# A nanobody against archaeal YciH

A phenylalanine sat on a short strand near the very beginning of our target, its ring offering a broad, oily surface just ahead of a helix dotted with acidic residues. That target was the stress response translation initiation inhibitor YciH, from a Thermoproteota archaeon, and our binder was a nanobody.

Target sequence: MGGEFLNSGSEEDIFSIGEILESLDKEQRKIKIRSEKRKFGKDVTVIEGISEESAPEITKHLKSKLACGGTYKNGRIELQGAHKLAVKQILQSLGYPEENIILVD

Starting nanobody: EVQLVESGGGLVQTGGSLRLSCTASGSISSLDYVGWYRQVPGTQYELVAGILSSGKLLYEDSVKGRFTISRDNAKNTLYLQMNSLKPEDTGMYYCAGINLRINYISWGQGTQVTVSS

The predicted pose of the binder on its target:
Amino acid sequence: MGGEFLNSGSEEDIFSIGEILESLDKEQRKIKIRSEKRKFGKDVTVIEGISEESAPEITKHLKSKLACGGTYKNGRIELQGAHKLAVKQILQSLGYPEENIILVD
Amino acid sequence: EVQLVESGGGLVQTGGSLRLSCTASGSISSLDYVGWYRQVPGTQYELVAGILSSGKLLYEDSVKGRFTISRDNAKNTLYLQMNSLKPEDTGMYYCAGINLRINYISWGQGTQVTVSS
């Protein structure tokens, strides 16, 4: 029949298309997780590669699961504490492929 | 941009089988997602089955165990094998493909499936 650009709004007629697009986004994202030291020697876990659209929800979820403070700014999620491995496991449970999550350090 | 053409629909009795085909004008392997949707007129489109670029298969709960999605990249063709058909499977079946590089979804013209009781 034809086709259309995905930003046009006809996606509302196809109930599951938004879920498909979300799944595809997760499958194509390259995620980097690293540790940083801040003042007073405090550990921070930094996550790069999450889309700006998904980042607020992902940040809220990570803060809840890890019972830690955190924020999203400048294209990065920052979490208080050393959570690099735990974050990787949580992101995998949310649909991010292991092979696309890189622990940097 | 990829053209999709469905075929294989028809009239079949409850319990019967049909195989739908969707031929792509370009490389079907270049699509990030390919899938089958169906619609009864006046309703929303319903996902029937899909294949993500990762190879992950998706099925609507009502068709699991009865329908099988597959593709043949050499023939640029997507298939839907429909077994144990029920009257509620009646509808217009559409092939769809998503190309994320250009943010575009392609649709075929549809093929009618009618399952008589």

Every structure here was computed, and every verdict on binding came from assessing those models, with nothing measured. Numbering ran sequentially along each chain, without an antibody scheme.

At the start, the nanobody's CDR3 paired backbone to backbone with the target's opening stretch, beside that phenylalanine, Phe5, while CDR1, CDR2 and the framework met the helix. A script made replacements in the nanobody, always building on the best design so far, which we'll call the template.

## Asp32→Gln + Ile105→Phe

Asp32, in CDR1, rested on target Leu24. Ile105, in CDR3, shared a backbone hydrogen bond with target Glu4 and packed against Glu4, Leu6 and Ile17.

The mutant complex was predicted to hold together more tightly than the starting one, and this design became the template. Gln32 stayed on Leu24, while Phe105 kept the backbone bond and met target Phe15 and Ile17. Nanobody Tyr37 and Tyr45 also reached Phe15. The ring may have filled this hydrophobic patch better, though shedding a negative charge near an acidic helix could also have helped.

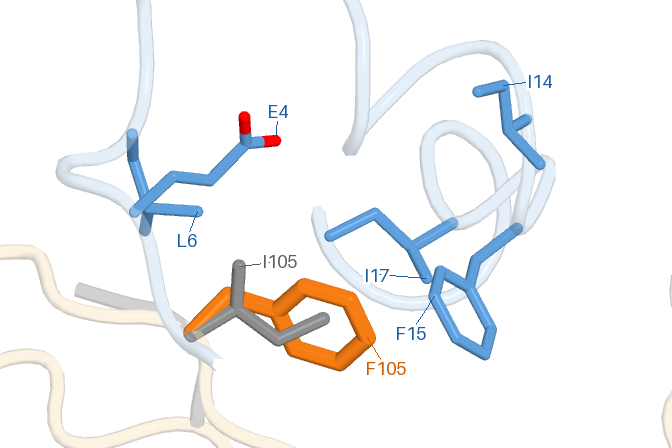
Ile105→Phe near target Glu4, Phe15 and Ile17, with the old side chain gray, the new one orange and target residues blue. The close-ups each come from a single predicted structure, whose polar contacts are dashed; a bond that most other predictions lack is treated as absent in the text.

## Tyr33→Ile + Ser54→Thr

Tyr33, in CDR1, lay against target Ile20 and Leu24, and Ser54, in CDR2, hydrogen-bonded to target Glu27.

Incorporating this pair raised the predicted affinity, so we carried both forward. The nanobody shifted: Ile33 now lay on target Leu21 and Asp25, Thr54 grazed Asp25, Gln28 and Arg29, and Gln32 moved from Leu24 to Glu53. Perhaps the smaller residue at 33 let the helix settle more snugly, but we couldn't separate the two replacements.

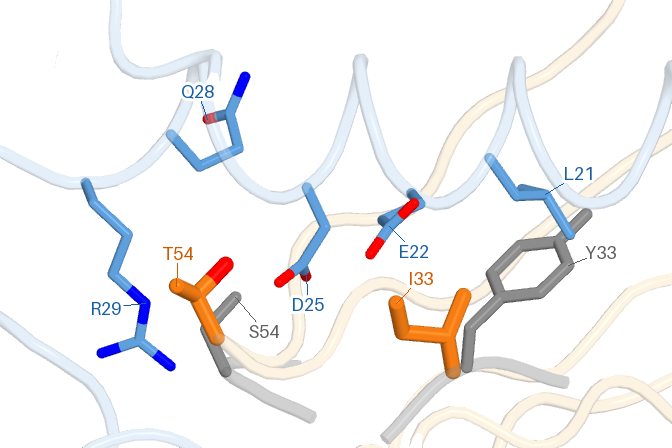
Tyr33→Ile + Ser54→Thr near target Leu21, Asp25 and Arg29, with the old binder laid onto the new pose.

## Asn103→Arg + Tyr104→Asn

Both sat in CDR3. Asn103 packed on target Leu6 and bonded to its backbone, while Tyr104 covered target Gly3, Glu4 and Phe5 and hydrogen-bonded to the Gly3 backbone.

This form was predicted to grip far less tightly than the template. No reliable arrangement emerged, so there were no new contacts to read. Asparagine plausibly covered too little of the strand, and arginine may have been a burden too.

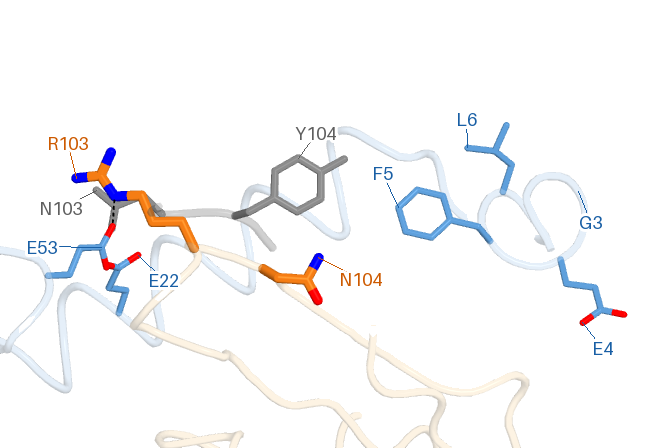
Asn103→Arg + Tyr104→Asn near target Gly3, Glu4, Phe5 and Leu6.

## Ile98→Arg + Tyr104→Arg

Ile98, in CDR3, nestled among target Leu6, Gly18, Leu21 and Glu22, while Tyr104 lay along the strand.

The modelled complex was far weaker than the template's, and its geometry was uncertain. Arginines might look attractive against an acidic target, but these probably put charge where nonpolar packing was needed.

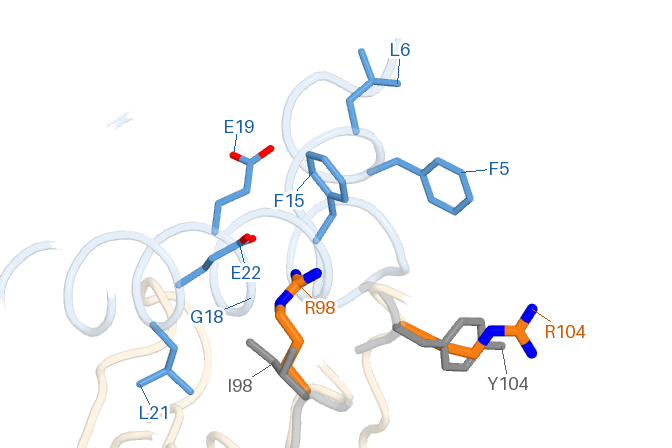
Ile98→Arg + Tyr104→Arg near target Phe5, Leu6, Leu21 and Glu22.

## Ile33→Tyr + Phe105→Ile

This mutant restored two starting residues. Ile33 had been touching target Leu21 and Asp25, and Phe105, in the shifted pose, Leu6, Phe15 and Gly18.

Incorporating the pair cut predicted affinity sharply, leaving no trustworthy pose. Both residues had been accommodated in the starting design, so their fit apparently depended on their neighbours, which now included Gln32 and Thr54.

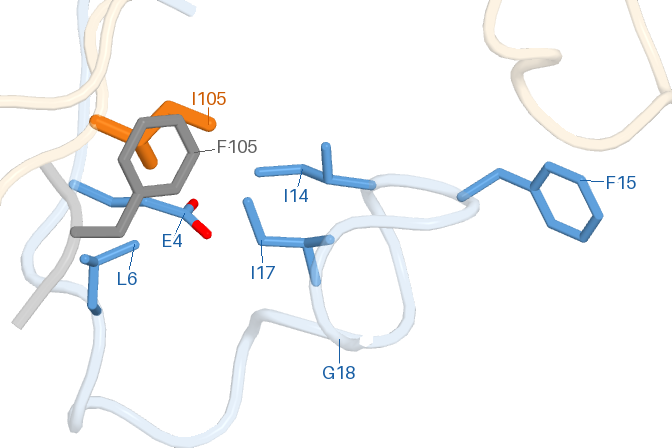
Phe105→Ile near target Leu6, Phe15 and Gly18.

## Ser53→His + Ile102→Leu

Ser53, in CDR2, hydrogen-bonded to target Asp25 and Arg29, with a backbone bond to Asp25 as well. Ile102, in CDR3, only brushed target Phe5.

This form's predicted grip was much looser than the template's, and it could not be placed with confidence. Histidine may have crowded the Asp25 site, although the leucine could have contributed.

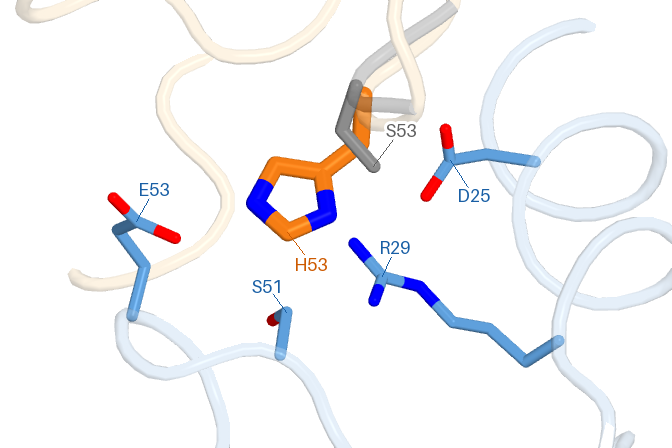
Ser53→His near target Asp25 and Arg29, with the mutant laid onto the earlier pose.

## Gln32→Lys + Arg101→Tyr

Gln32 packed against Glu53, in a target loop, and Arg101, in CDR3, lightly touched the same residue.

The mutant complex was expected to be far weaker than the template's, with no dependable structure. Lysine should have suited a glutamate, and arginine had made little contact, so the contacts didn't explain this loss.

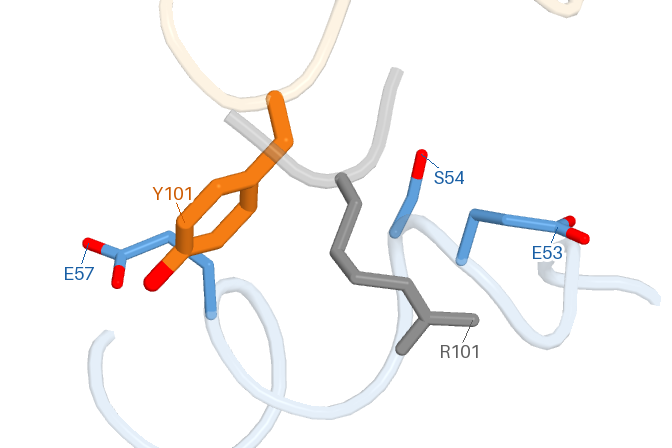
Arg101→Tyr near target Glu53, Ser54 and Glu57, with the mutant laid onto the earlier pose.

## Arg101→Lys + Tyr104→Ser

Here Arg101 was at the edge of target Glu53, and Tyr104 spanned target Gly3 to Phe5.

Incorporating these replacements greatly reduced predicted affinity. Lys101 still grazed Glu53, but Ser104 found no lasting contact. The pose shifted, and the backbone bonds from nanobody Asn103 to target Leu6 and from Phe105 to target Glu4 disappeared. That suggested the tyrosine had helped hold the strand pairing together.

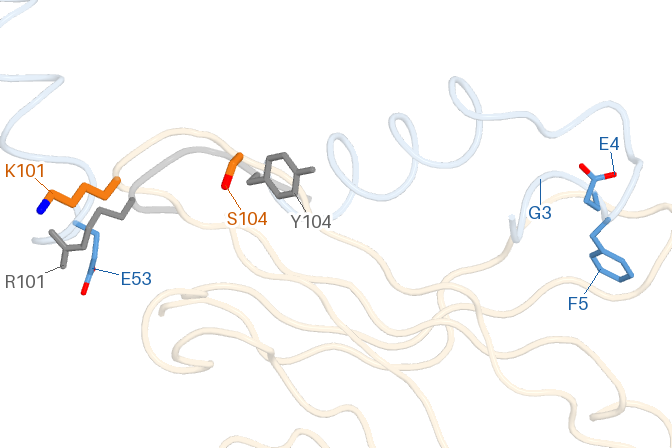
Arg101→Lys + Tyr104→Ser near target Gly3, Glu4, Phe5 and Glu53.

## Leu52→Gly + Leu100→Tyr

Leu52, in CDR2, leaned on target Leu24, Asp25 and Gln28. Leu100, in CDR3, skimmed target Asp25, Ser51, Glu53 and Ser54.

This form was predicted to hold on far less tightly than the template, and its placement was unresolved. Glycine presumably gave up the packing on the helix, while tyrosine may have needed more room than position 100 offered.

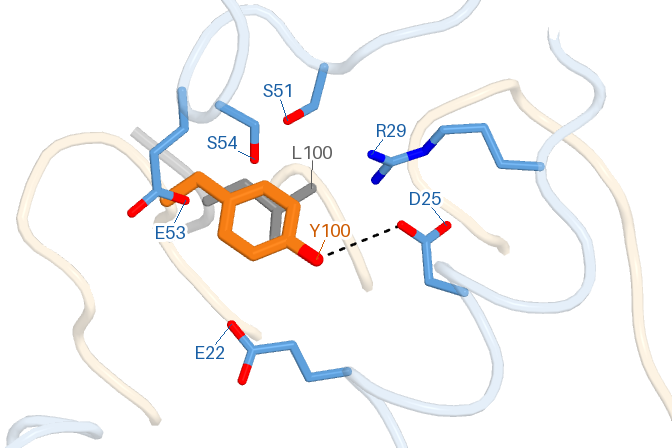
Leu100→Tyr near target Asp25, Ser51, Glu53 and Ser54.

## Leu100→Tyr + Phe105→Tyr

Leu100 made only those glancing contacts, whereas Phe105 was lodged against target Leu6, Phe15 and Gly18.

The computed complex was much weaker than the template's and lacked a credible pose. Tyr100 had now appeared in two such mutants, which made it a suspect, though it was never tested alone.

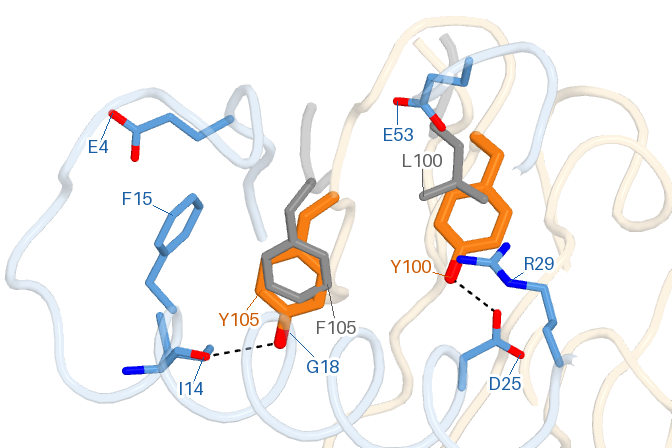
Leu100→Tyr + Phe105→Tyr near target Phe15, Gly18, Asp25 and Glu53.

## Arg101→Tyr + Phe105→Leu

Arg101 brushed target Glu53, and Phe105 combined its hydrophobic packing with the backbone bond to target Glu4.

Incorporating both lowered predicted affinity a great deal. Tyr101 made no consistent contact, while Leu105 kept the backbone bond and met target Leu6, Ile17 and Ile20. The nanobody shifted, its Ile33 leaving target Leu21 and Asp25 for Asp13 and Ile14. Losing the ring on Phe15 may have unseated the helix, though Tyr101 could have shared responsibility.

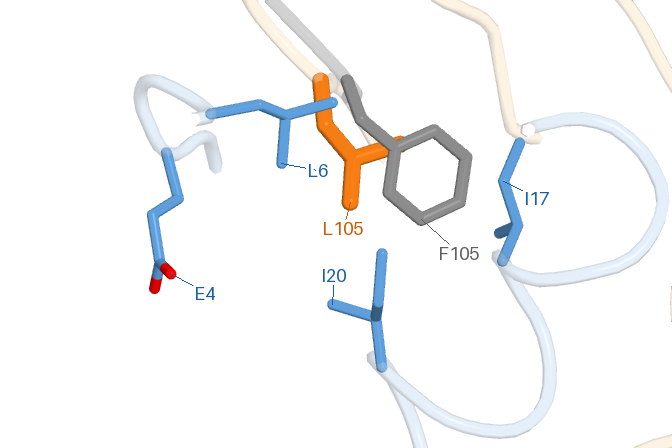
Phe105→Leu near target Leu6, Ile17 and Ile20, with the old binder laid onto the new pose.

## Thr54→Ser + Phe105→Tyr

Thr54 made light contact with target Asp25, Gln28 and Arg29, and Phe105 occupied the patch beside target Phe15.

This form was predicted to grip less tightly than the template. Tyr105 preserved the ring's contacts and added a hydrogen bond to the backbone of target Ile14. However, Ser54 no longer reached Gln28, and nanobody Trp107 lost target Glu12. The extra bond may not have repaid the cost of burying a hydroxyl, or threonine's methyl group may have been missed.

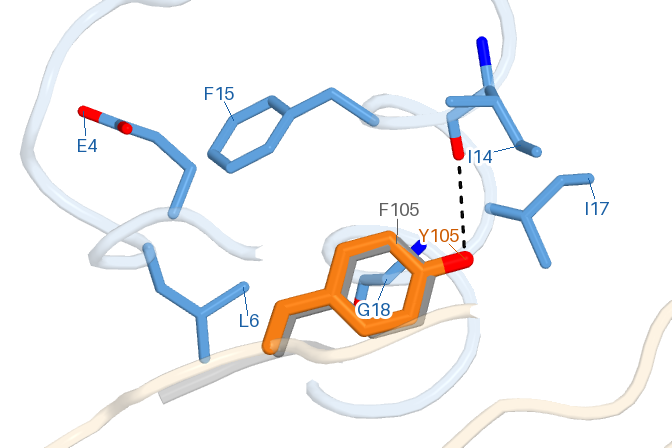
Phe105→Tyr near target Leu6, Ile14, Phe15 and Gly18.

## Arg101→Asn + Phe105→His

Arg101 sat at the fringe of target Glu53, and Phe105 lay between target Leu6 and Phe15.

The mutant complex was predicted to be far weaker than the template's, with no convincing geometry. Histidine kept a ring, but probably one too small and polar for this patch. Removing the positive charge at 101 may have added to the cost.

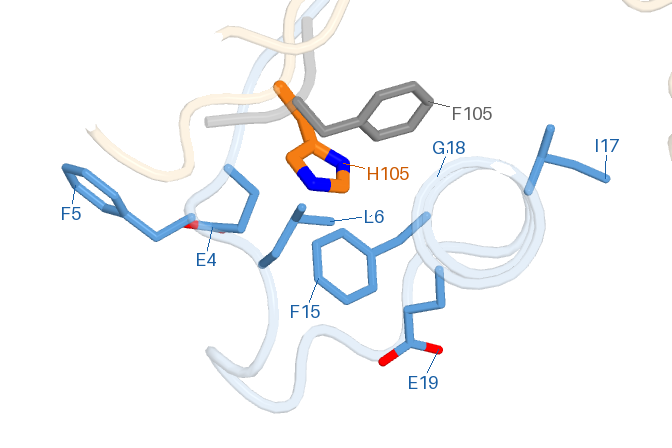
Phe105→His near target Leu6, Phe15 and Gly18, with the mutant laid onto the earlier pose.

## Leu100→Asn + Arg101→Asp

These CDR3 neighbours both grazed target Glu53, with Leu100 also near Asp25, Ser51 and Ser54.

Incorporating the pair caused a steep drop in expected affinity, and the pose became uncertain. Aspartate may have been repelled by this acidic region, which would explain how such lightly touching positions could matter.

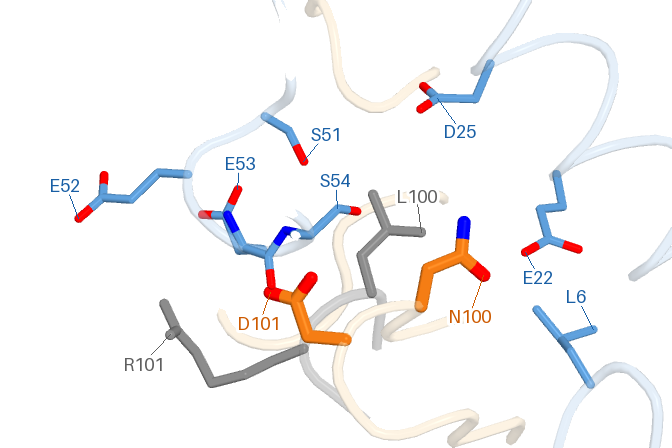
Leu100→Asn + Arg101→Asp near target Asp25, Glu52 and Glu53, with the mutant laid onto the earlier pose.

## Leu52→Tyr + Ser53→Leu

Leu52 packed along the target helix at Leu24, Asp25 and Gln28, and Ser53 hydrogen-bonded to target Asp25 and Arg29.

This form had a far looser predicted grip than the template and no reliable placement. Both side chains grew, perhaps beyond what CDR2 could fit against the helix.

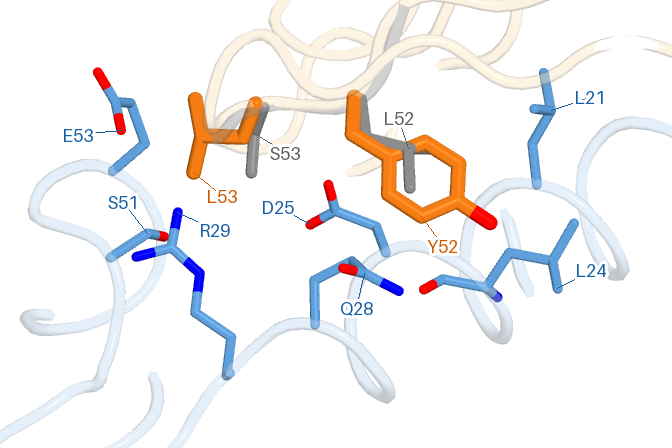
Leu52→Tyr + Ser53→Leu near target Leu24, Asp25, Gln28 and Arg29, with the mutant laid onto the earlier pose.

## Ser53→Gly + Asn103→Ser

Ser53 engaged target Asp25 and Arg29, while Asn103 paired with the backbone of target Leu6 and packed against it.

The mutant complex was predicted to be tighter than the template's, and this design took over as template. Gly53 gave up the side-chain hydrogen bonds but kept the backbone bond to Asp25, and neighbouring Thr54 now packed on target Arg29. Ser103 retained both interactions with Leu6. Backbone contact apparently sufficed at these positions, and smaller residues may have allowed a closer fit.

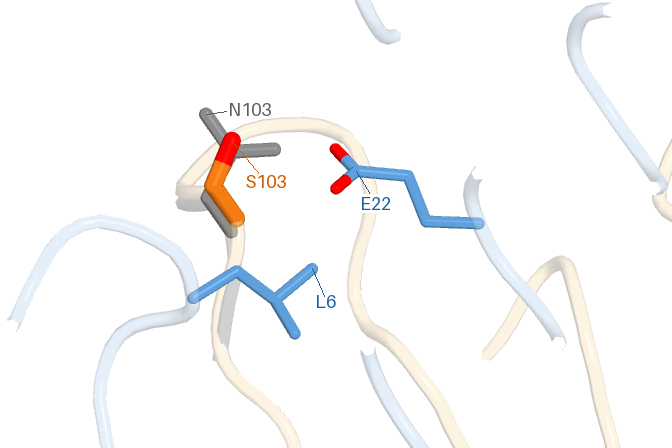
Asn103→Ser near target Leu6 and Glu22.

## Gly53→Glu + Phe105→His

Gly53 bonded to target Asp25 through its backbone. Phe105 paired with target Glu4 and touched Leu6, Phe15, Ile17 and Gly18.

Incorporating these replacements greatly weakened predicted binding, and no trustworthy pose remained. Glutamate probably brought bulk and like charge toward Asp25, while histidine again offered a polar ring to a hydrophobic patch.

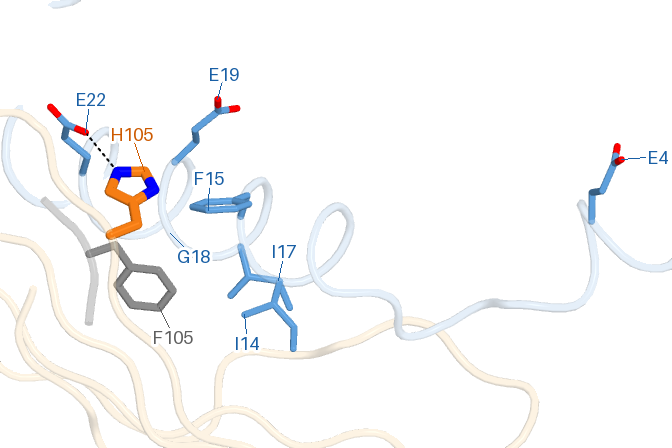
Phe105→His near target Phe15, Ile17 and Gly18.

## What this target wanted

The best design overall carried Asp32→Gln + Tyr33→Ile + Ser53→Gly + Ser54→Thr + Asn103→Ser + Ile105→Phe. Its interface was confidently modelled, and it was predicted to bind far better than the starting nanobody.

Final nanobody: EVQLVESGGGLVQTGGSLRLSCTASGSISSLQIVGWYRQVPGTQYELVAGILGTGKLLYEDSVKGRFTISRDNAKNTLYLQMNSLKPEDTGMYYCAGINLRISYFSWGQGTQVTVSS

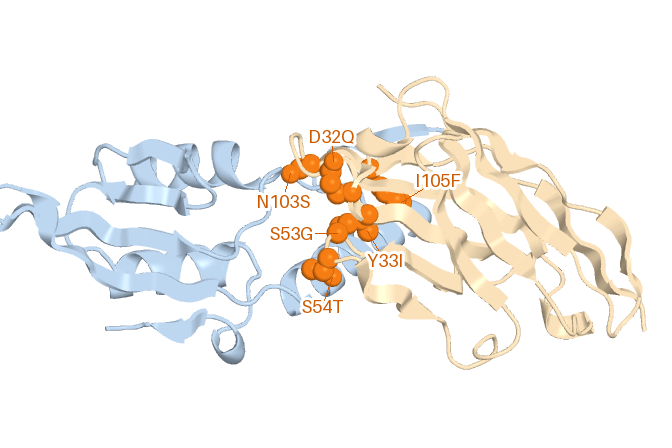
The final complex, with the target pale blue, the binder pale orange and side chains that differ from the start as orange spheres.

Replacements always came in pairs, so preferences at single positions remained inferences. The predictions favored backbone pairing from nanobody Ser103, Phe105 and Trp107 to target Leu6, Glu4 and Gly2, with Tyr104 covering the strand at Phe5. They also favored a nonpolar ring at 105, against target Leu6, Phe15, Ile17 and Gly18.

Along the helix, the models preferred aliphatic side chains, with nanobody Ile33 and Ile98 on target Leu21 and Leu52 on Leu24, supported by framework Tyr37 and Tyr45 on Ile14 and Ile17. Near target Asp25 and Arg29, they favored a tiny residue at 53 and threonine at 54. Beside target Glu53, the best design kept Gln32, Leu100 and Arg101.

The predictions argued against bulk at nanobody positions 53 and 100, charge at 98, acid at 101, losing the ring at 104, and smaller or more polar residues at 105. Acidic as this target was, the models favored close nonpolar packing and backbone hydrogen bonds over added positive charge.